# Mutating a minibinder against a PilT-like protein

The target is a PilT-like protein from *Methylocystis*.

Target sequence: MTAEPFKRMPYETLPVEGGRAYFDSNSVIYFIEANPAFYSKISSLWYALIEQNTSFVTSEFCVAECFYGAFRRQSQVLENGYDRLFFEERSFDIRPVDLETLIGAARLGADLGLRLIDAVHFRTALTAQCDIFVTNDRRFRSGHGLRVVQIAEL

Starting binder sequence: MSELEKALRRIEKYLRFFDFFGDGPERKAVMRRLLREVLEYSDDHPELRRIVREALEVVDGPPGMSPAEEAARLKALLAKIAEEIRKILQ

The two are predicted to dock like this:
């Protein structure tokens, strides 16, 4: 039986108060689906970010990836969850993925050795001036003023 | 930005995610911390103080209230607190 009901996030993981945090689709999916391996870590991170008055940022592509998963599974529950999270509650600053973003992502991905899809997330976070990039994909590395927070290491 | 305004923004963010968080000691700790902060900055606002004190009693879990009932009551009280702070800040 554990005596620790919860754990505060390390200070160096969090942005400064009032900062901006970008979330890739897997981090949102793990939260909504209550993934047994990662939900508790993501929940604790989100509480800590809310306490720091952090702006939650994602992209139109993340929204598409979430709904694609729900549609593939034919899950009305997941569809309703994403609709509520993204649109009814307006929980995220959802950044557009326009042609300028796609071209910038292509350049960034080529330079950093990222897949184009991953570079769209990273470029969107940079353009949105995010301080941290929350992911479970180890191919992302901190750089360009954007600190990568790995969910698995929380 | 005033401390009350900062607290309002935190409450608004928490409300947006409220139904996606679980019931448990972490939520109680976060909410107790937030509510005590609002109480600290509400000396001149007796209606706000009254609502915040009521919310703190719910967080402490009065006998006979289920976790689901506590969550629903807390969510409603947080919404009232946010509304009251908005009135103060206008």

All structures and binding outcomes here are computational predictions, and none has been measured.

## 1. Phe20Trp + Phe21His

This pair of binder mutations is predicted to impair binding severely relative to the starting design, which remains the reference. Originally, Phe20 in helix 1 lies against target Phe31, Ile32, Arg84 and Leu85, while Phe21 in the following loop meets target Phe31, Ser43, Trp46, Tyr47 and Ile50. The variant cannot be placed reliably. Added bulk at 20 or polarity at 21 may disturb this largely hydrophobic patch.

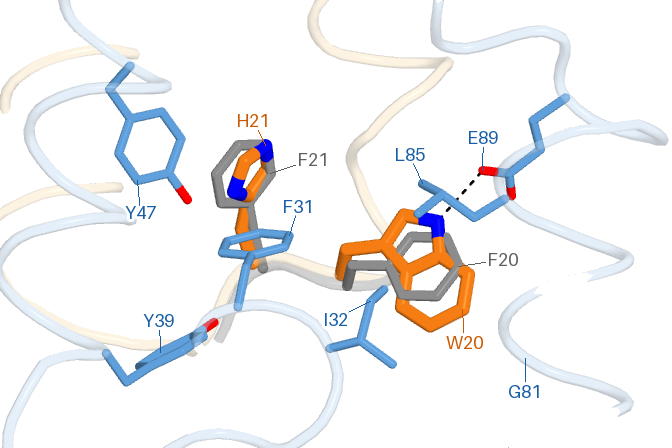
Phe20Trp + Phe21His near target Phe31, Ile32, Tyr47 and Leu85, with old side chains gray, new ones orange and target residues blue. These views use one predicted model apiece and draw its polar contacts as dashes; the description keeps to bonds found in a majority of the models.

## 2. Glu26Tyr

The predicted effect is strongly negative. Binder Glu26, in helix 2, rests against target Phe6, Ser44 and Tyr47 and hydrogen-bonds to Ser44. With tyrosine, no dependable binding geometry emerges, suggesting that a bulky ring cannot substitute for the carboxylate.

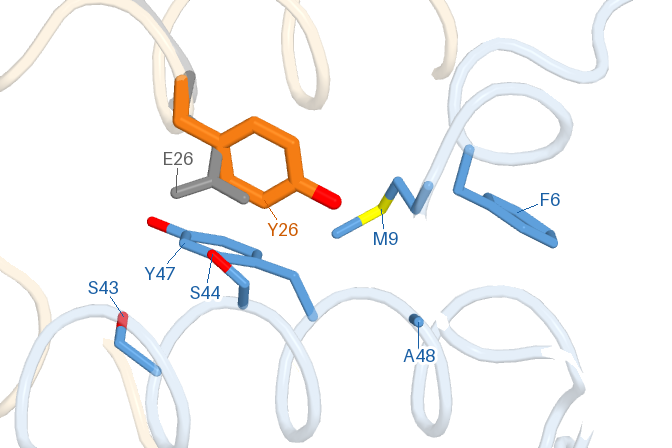
Glu26Tyr near target Phe6, Ser44 and Tyr47.

## 3. Phe17Leu

This variant is predicted to bind more tightly and becomes the reference. In helix 1, binder Phe17 touches target Trp46, Ile50, Phe56, Leu85, Ser91 and Phe92; leucine retains only Trp46, Phe56 and Ser91. The contacts alone do not explain the gain, although a smaller hydrophobic side chain may fit with less strain.

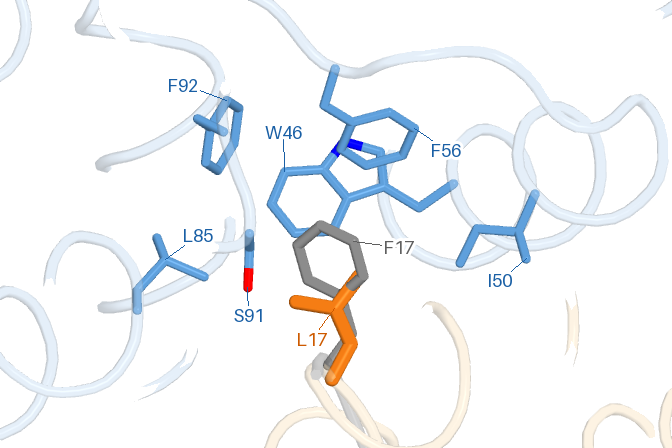
Phe17Leu near target Trp46, Ile50, Phe56 and Ser91.

## 4. Val30Leu + Arg32Lys

These helix 2 mutations are computed to be unfavorable and are dropped. Binder residue 30 contacts target Tyr47 as either valine or leucine, and residue 32 has no persistent partner in either form. The contacts leave the decline unexplained.

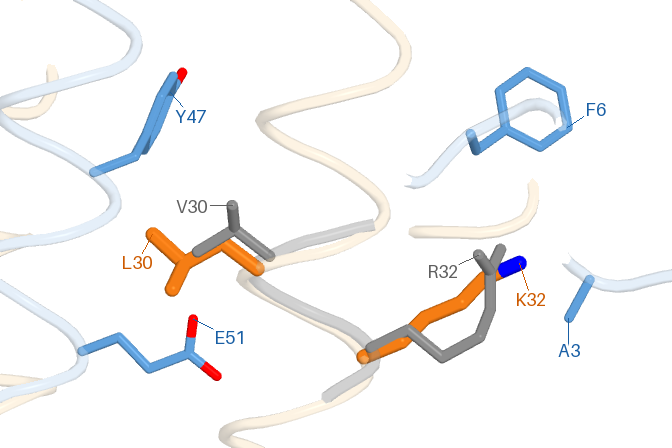
Val30Leu + Arg32Lys with target Phe6, Tyr47 and Glu51.

## 5. Arg10Lys + Arg16Lys

Predicted binding is essentially unchanged, so the reference stands. In helix 1, binder Lys10 loses arginine's salt bridge to target Glu17, but keeps the hydrogen bond to the target Glu51 backbone and adds contact with target Ile50. Binder Lys16 settles against target Glu89, which arginine only grazes. Both mutations preserve positive charge, which may explain the tolerance.

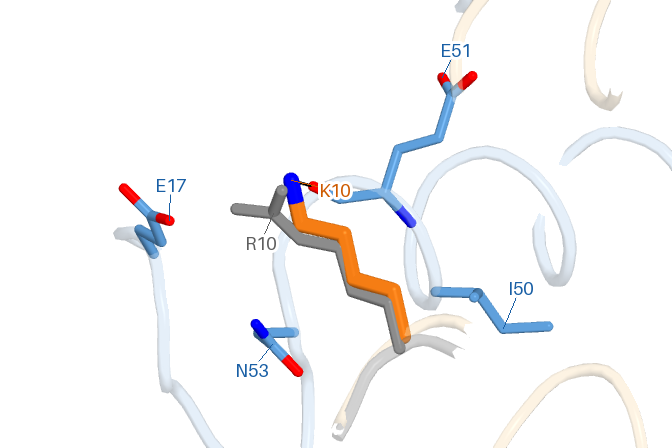
Arg10Lys near target Glu17, Ile50, Glu51 and Asn53.

## 6. Arg27Ile + Lys28Leu

This variant is predicted to destabilize the complex greatly and is discarded. In helix 2, binder Ile27 rests on target Tyr47, which arginine only brushes, while position 28 stays clear of the target. Binder Arg10 and Tyr14 gain interactions with target Glu51, but binder Arg33 loses its salt bridge there, and the binder's Tyr14 and Glu26 leave target Tyr47 and Phe6, respectively. Replacing two charges with hydrophobic groups may shift how the helices sit.

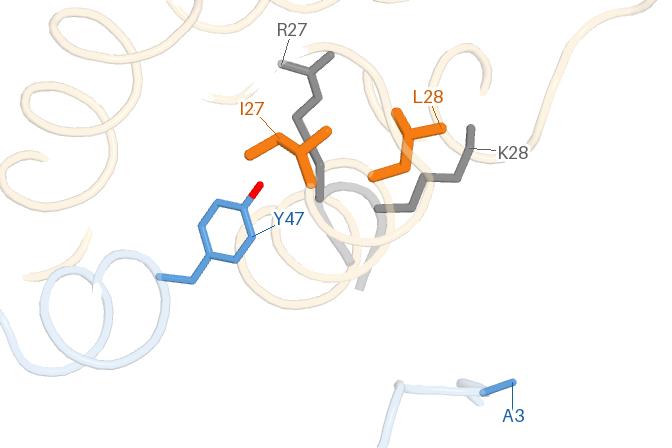
Arg27Ile + Lys28Leu with target Ala3 and Tyr47.

## 7. Arg10Tyr + Leu17Arg

Much weaker binding is predicted, and no reliable complex is obtained. In the reference, binder Arg10 pairs with target Glu17, and binder Leu17 lies against target Trp46 and Phe56. Losing the salt bridge and placing a charge among aromatic residues could each contribute.

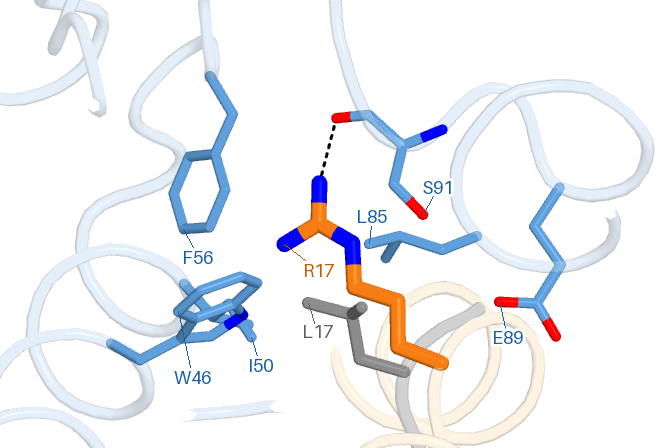
Leu17Arg near target Trp46, Ile50, Phe56 and Leu85.

## 8. Arg10Leu + Lys13Phe

The computed outcome is highly unfavorable, with the binder's placement uncertain. Leucine cannot reproduce binder Arg10's side-chain bonds to target Glu17 and the Glu51 backbone. Phenylalanine puts a rigid ring where the flexible binder Lys13 meets target Ile50. This face of helix 1 may need its polar groups.

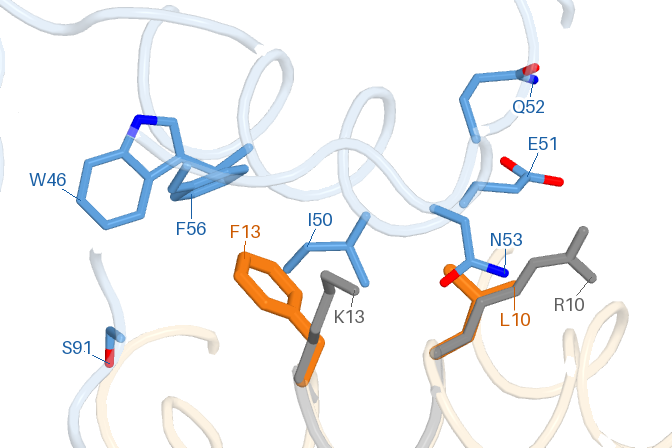
Arg10Leu + Lys13Phe overlaid on the reference pose, near target Ile50, Glu51 and Asn53.

## 9. Phe20Leu

This single mutation is predicted to impair binding sharply and is not retained. Binder Leu20 still touches target Phe31, Arg84 and Leu85, but loses contact with target Ile32 and the backbone hydrogen bond to target Tyr39. Hydrophobicity alone appears insufficient; the ring's reach and shape probably matter.

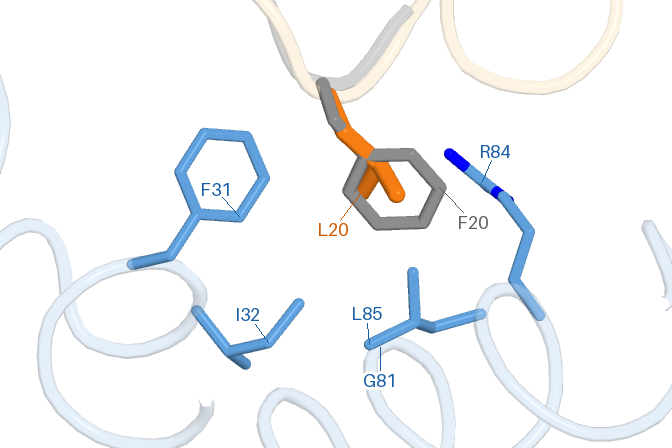
Phe20Leu near target Phe31, Ile32, Arg84 and Leu85.

## 10. Phe21Ile + Pro25His

The predicted effect is negative and large. Binder Ile21 keeps only target Tyr47, giving up Phe31, Ser43, Trp46 and Ile50, and binder Glu26 separates from target Phe6. Neither proline nor histidine at 25 engages the target steadily. Lost ring packing is a plausible cause, though removing proline may also alter the start of helix 2.

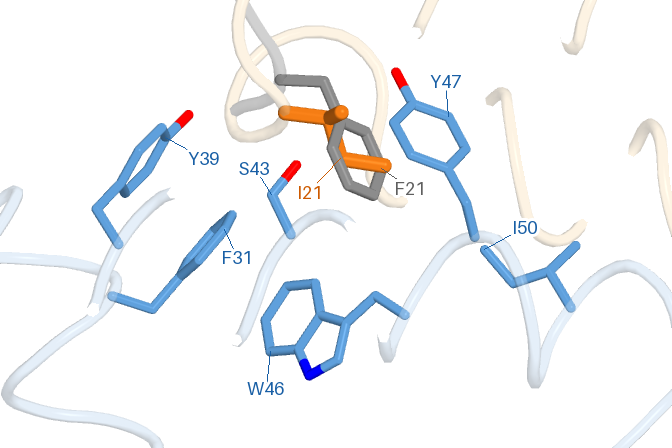
Phe21Ile near target Phe31, Trp46, Tyr47 and Ile50.

## 11. Arg10Lys + Tyr14Lys

This pair is predicted to bind far more weakly, and no trustworthy arrangement results. Binder Tyr14, in helix 1, covers target Tyr47 and Ile50, a surface probably ill suited to a charge. Lys10 is tolerated in variant 5, which casts suspicion on Lys14 without isolating it.

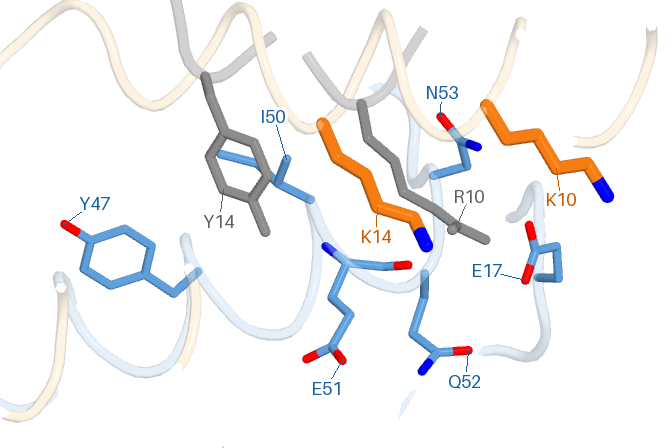
Arg10Lys + Tyr14Lys overlaid on the reference pose, near target Glu17, Tyr47 and Ile50.

## 12. Arg16Lys + Gly22Lys

The combination is predicted to stabilize the complex and joins Phe17Leu in the new reference. Binder residue 16 only skims target Glu89, Arg90 and Ser91, before and after. In the loop, where glycine makes marginal contact, binder Lys22 lies against target Tyr39 and hydrogen-bonds to it through the backbone. Binder Phe20 also gains target Gly81. A better-seated loop could explain the gain, but neither mutation is tested alone.

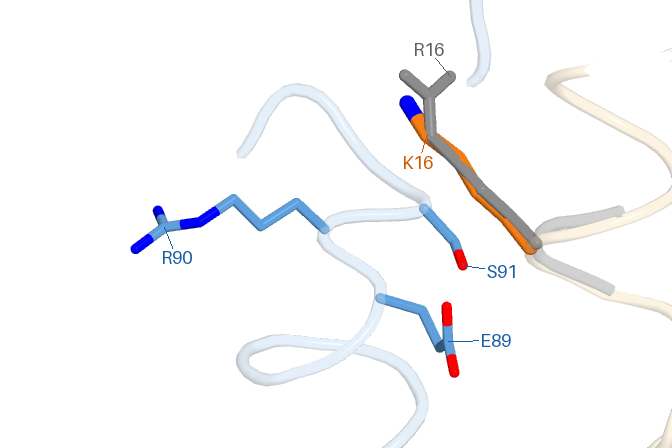
Arg16Lys near target Glu89, Arg90 and Ser91.

## 13. Arg10Lys + Phe21Leu

Weaker binding is predicted, leaving the reference in place. Binder Lys10 contacts target Glu51 and Asn53 and bonds to the Glu51 backbone. Binder Leu21 keeps target Trp46 and Tyr47 but loses Phe31, Ser43 and Ile50. As with isoleucine, an aliphatic side chain seems to cover this site incompletely, though the two mutations' effects are not separated.

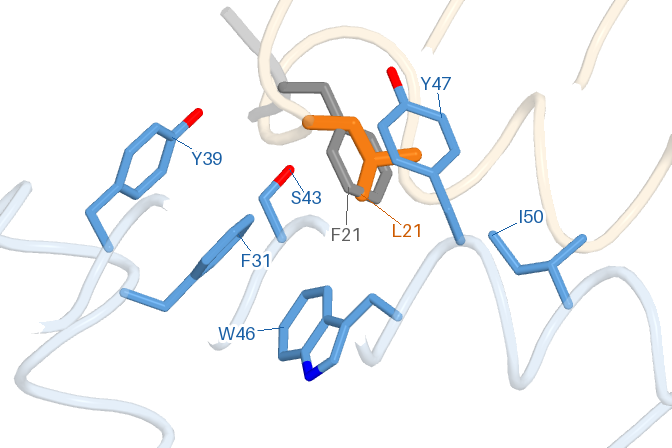
Phe21Leu near target Phe31, Ser43, Trp46 and Tyr47.

## 14. Arg10His + Phe20Leu

This variant is computed to be very unfavorable. Binder His10 stays against target Glu51 and bonds to its backbone, whereas binder Leu20 loses target Ile32 and Gly81. Binder Glu26 also trades hydrogen bonds with target Ser43 and Ser44 for one with Ser40. Given variant 9, Phe20Leu could account for the decline by itself.

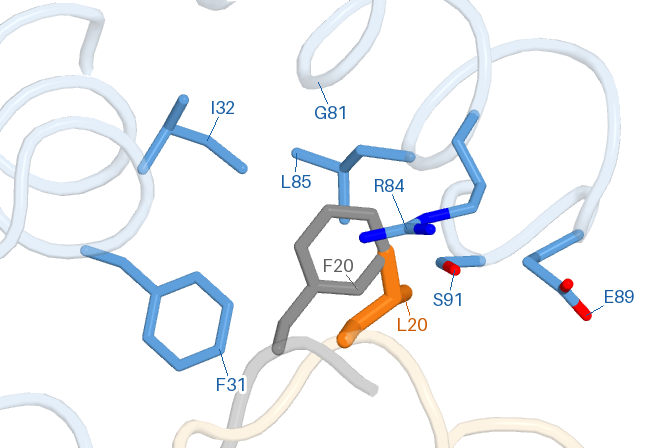
Phe20Leu near target Phe31, Ile32, Gly81 and Leu85.

## 15. Tyr14Met + Lys28Arg

These mutations are predicted to improve binding, and both enter the reference. Binder Met14 preserves tyrosine's contacts with target Tyr47 and Ile50, while Arg28, like lysine, has no stable partner. Binder Lys13 gains target Thr54 and binder Val30 gains target Glu51, although binder Leu17 loses target Ser91. Flexible, nonpolar methionine may let the helices settle better, but the benefit can only be assigned to the pair.

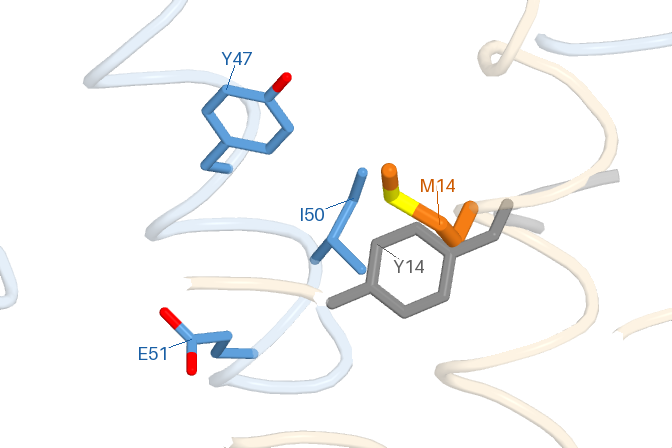
Tyr14Met near target Tyr47, Ile50 and Glu51.

## 16. Arg10Gln + Phe20Met

The predicted effect is strongly negative, and neither mutation is kept. Binder Gln10 maintains the bond to the target Glu51 backbone but loses the salt bridge to target Glu17. Binder Met20 loses target Ile32, Gly81 and the backbone bond to Tyr39. The resemblance to Leu20 again suggests a need for the phenyl ring.

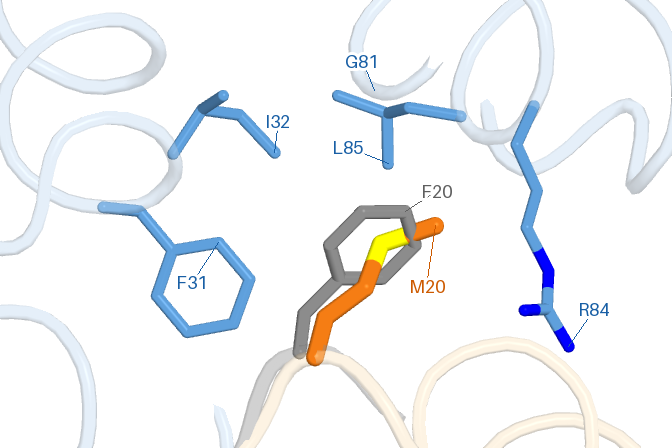
Phe20Met near target Phe31, Ile32, Gly81 and Leu85.

## 17. Pro25Gln + Arg27Val

This pair is predicted to destabilize the complex substantially. In the reference, binder Pro25 meets target Phe6 and binder Arg27 lies along target Tyr47. Glutamine loses the first contact, and the shorter valine scarcely maintains the second. Binder Glu26 and Val30 also lose packing against target Ser44 and Glu51, respectively, suggesting that helix 2 loosens.

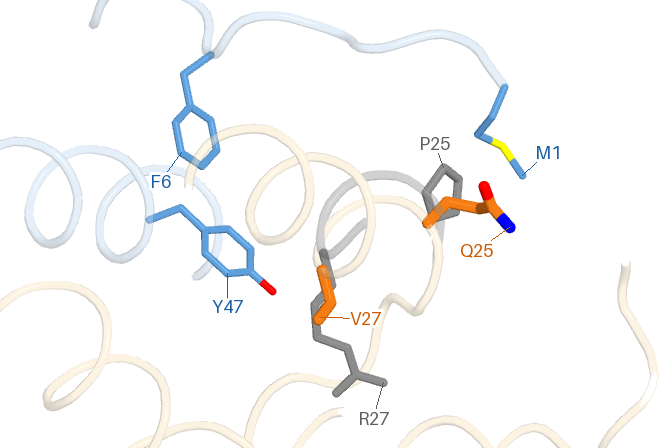
Pro25Gln + Arg27Val near target Met1, Phe6 and Tyr47.

## The resulting design and the target's preferences

Variant 15 is the best overall, carrying Tyr14Met + Arg16Lys + Phe17Leu + Gly22Lys + Lys28Arg. It is predicted to bind much more tightly than the starting design, with a confidently modelled interface.

Final binder sequence: MSELEKALRRIEKMLKLFDFFKDGPERRAVMRRLLREVLEYSDDHPELRRIVREALEVVDGPPGMSPAEEAARLKALLAKIAEEIRKILQ

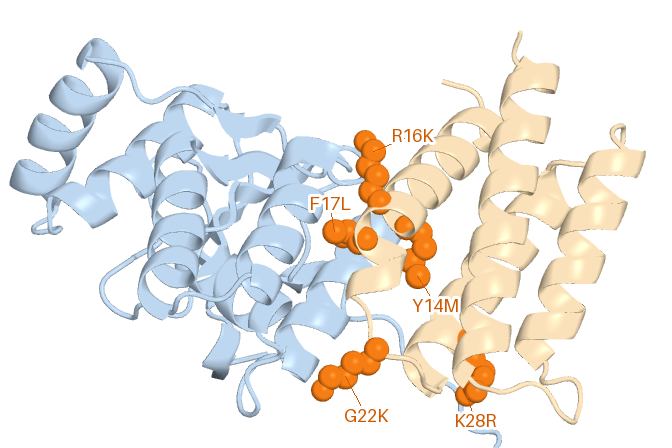
The final complex, with the target pale blue, the binder pale orange and side chains that differ from the start as orange spheres.

The predictions favor a hydrophobic center built on binder Phe20 and Phe21, covering target Phe31, Ile32, Trp46, Tyr47, Ile50 and Leu85. Every variant replacing either ring fares worse, with the most direct evidence at 20. Beside them, the models prefer leucine to phenylalanine at binder position 17, against target Trp46 and Phe56, and accommodate methionine at 14, against target Tyr47 and Ile50.

Around this center, the predictions favor arginine at binder position 10, near target Glu17 and Glu51, with lysine tolerated in one pairing. They also support binder Glu26 against target Ser44 and, as part of a pair, binder Lys22 against target Tyr39. On evidence mostly from paired mutations, they argue against charges at binder positions 14 or 17, a bulky ring at 26, uncharged replacements at 10, and exchanging Pro25 or Arg27.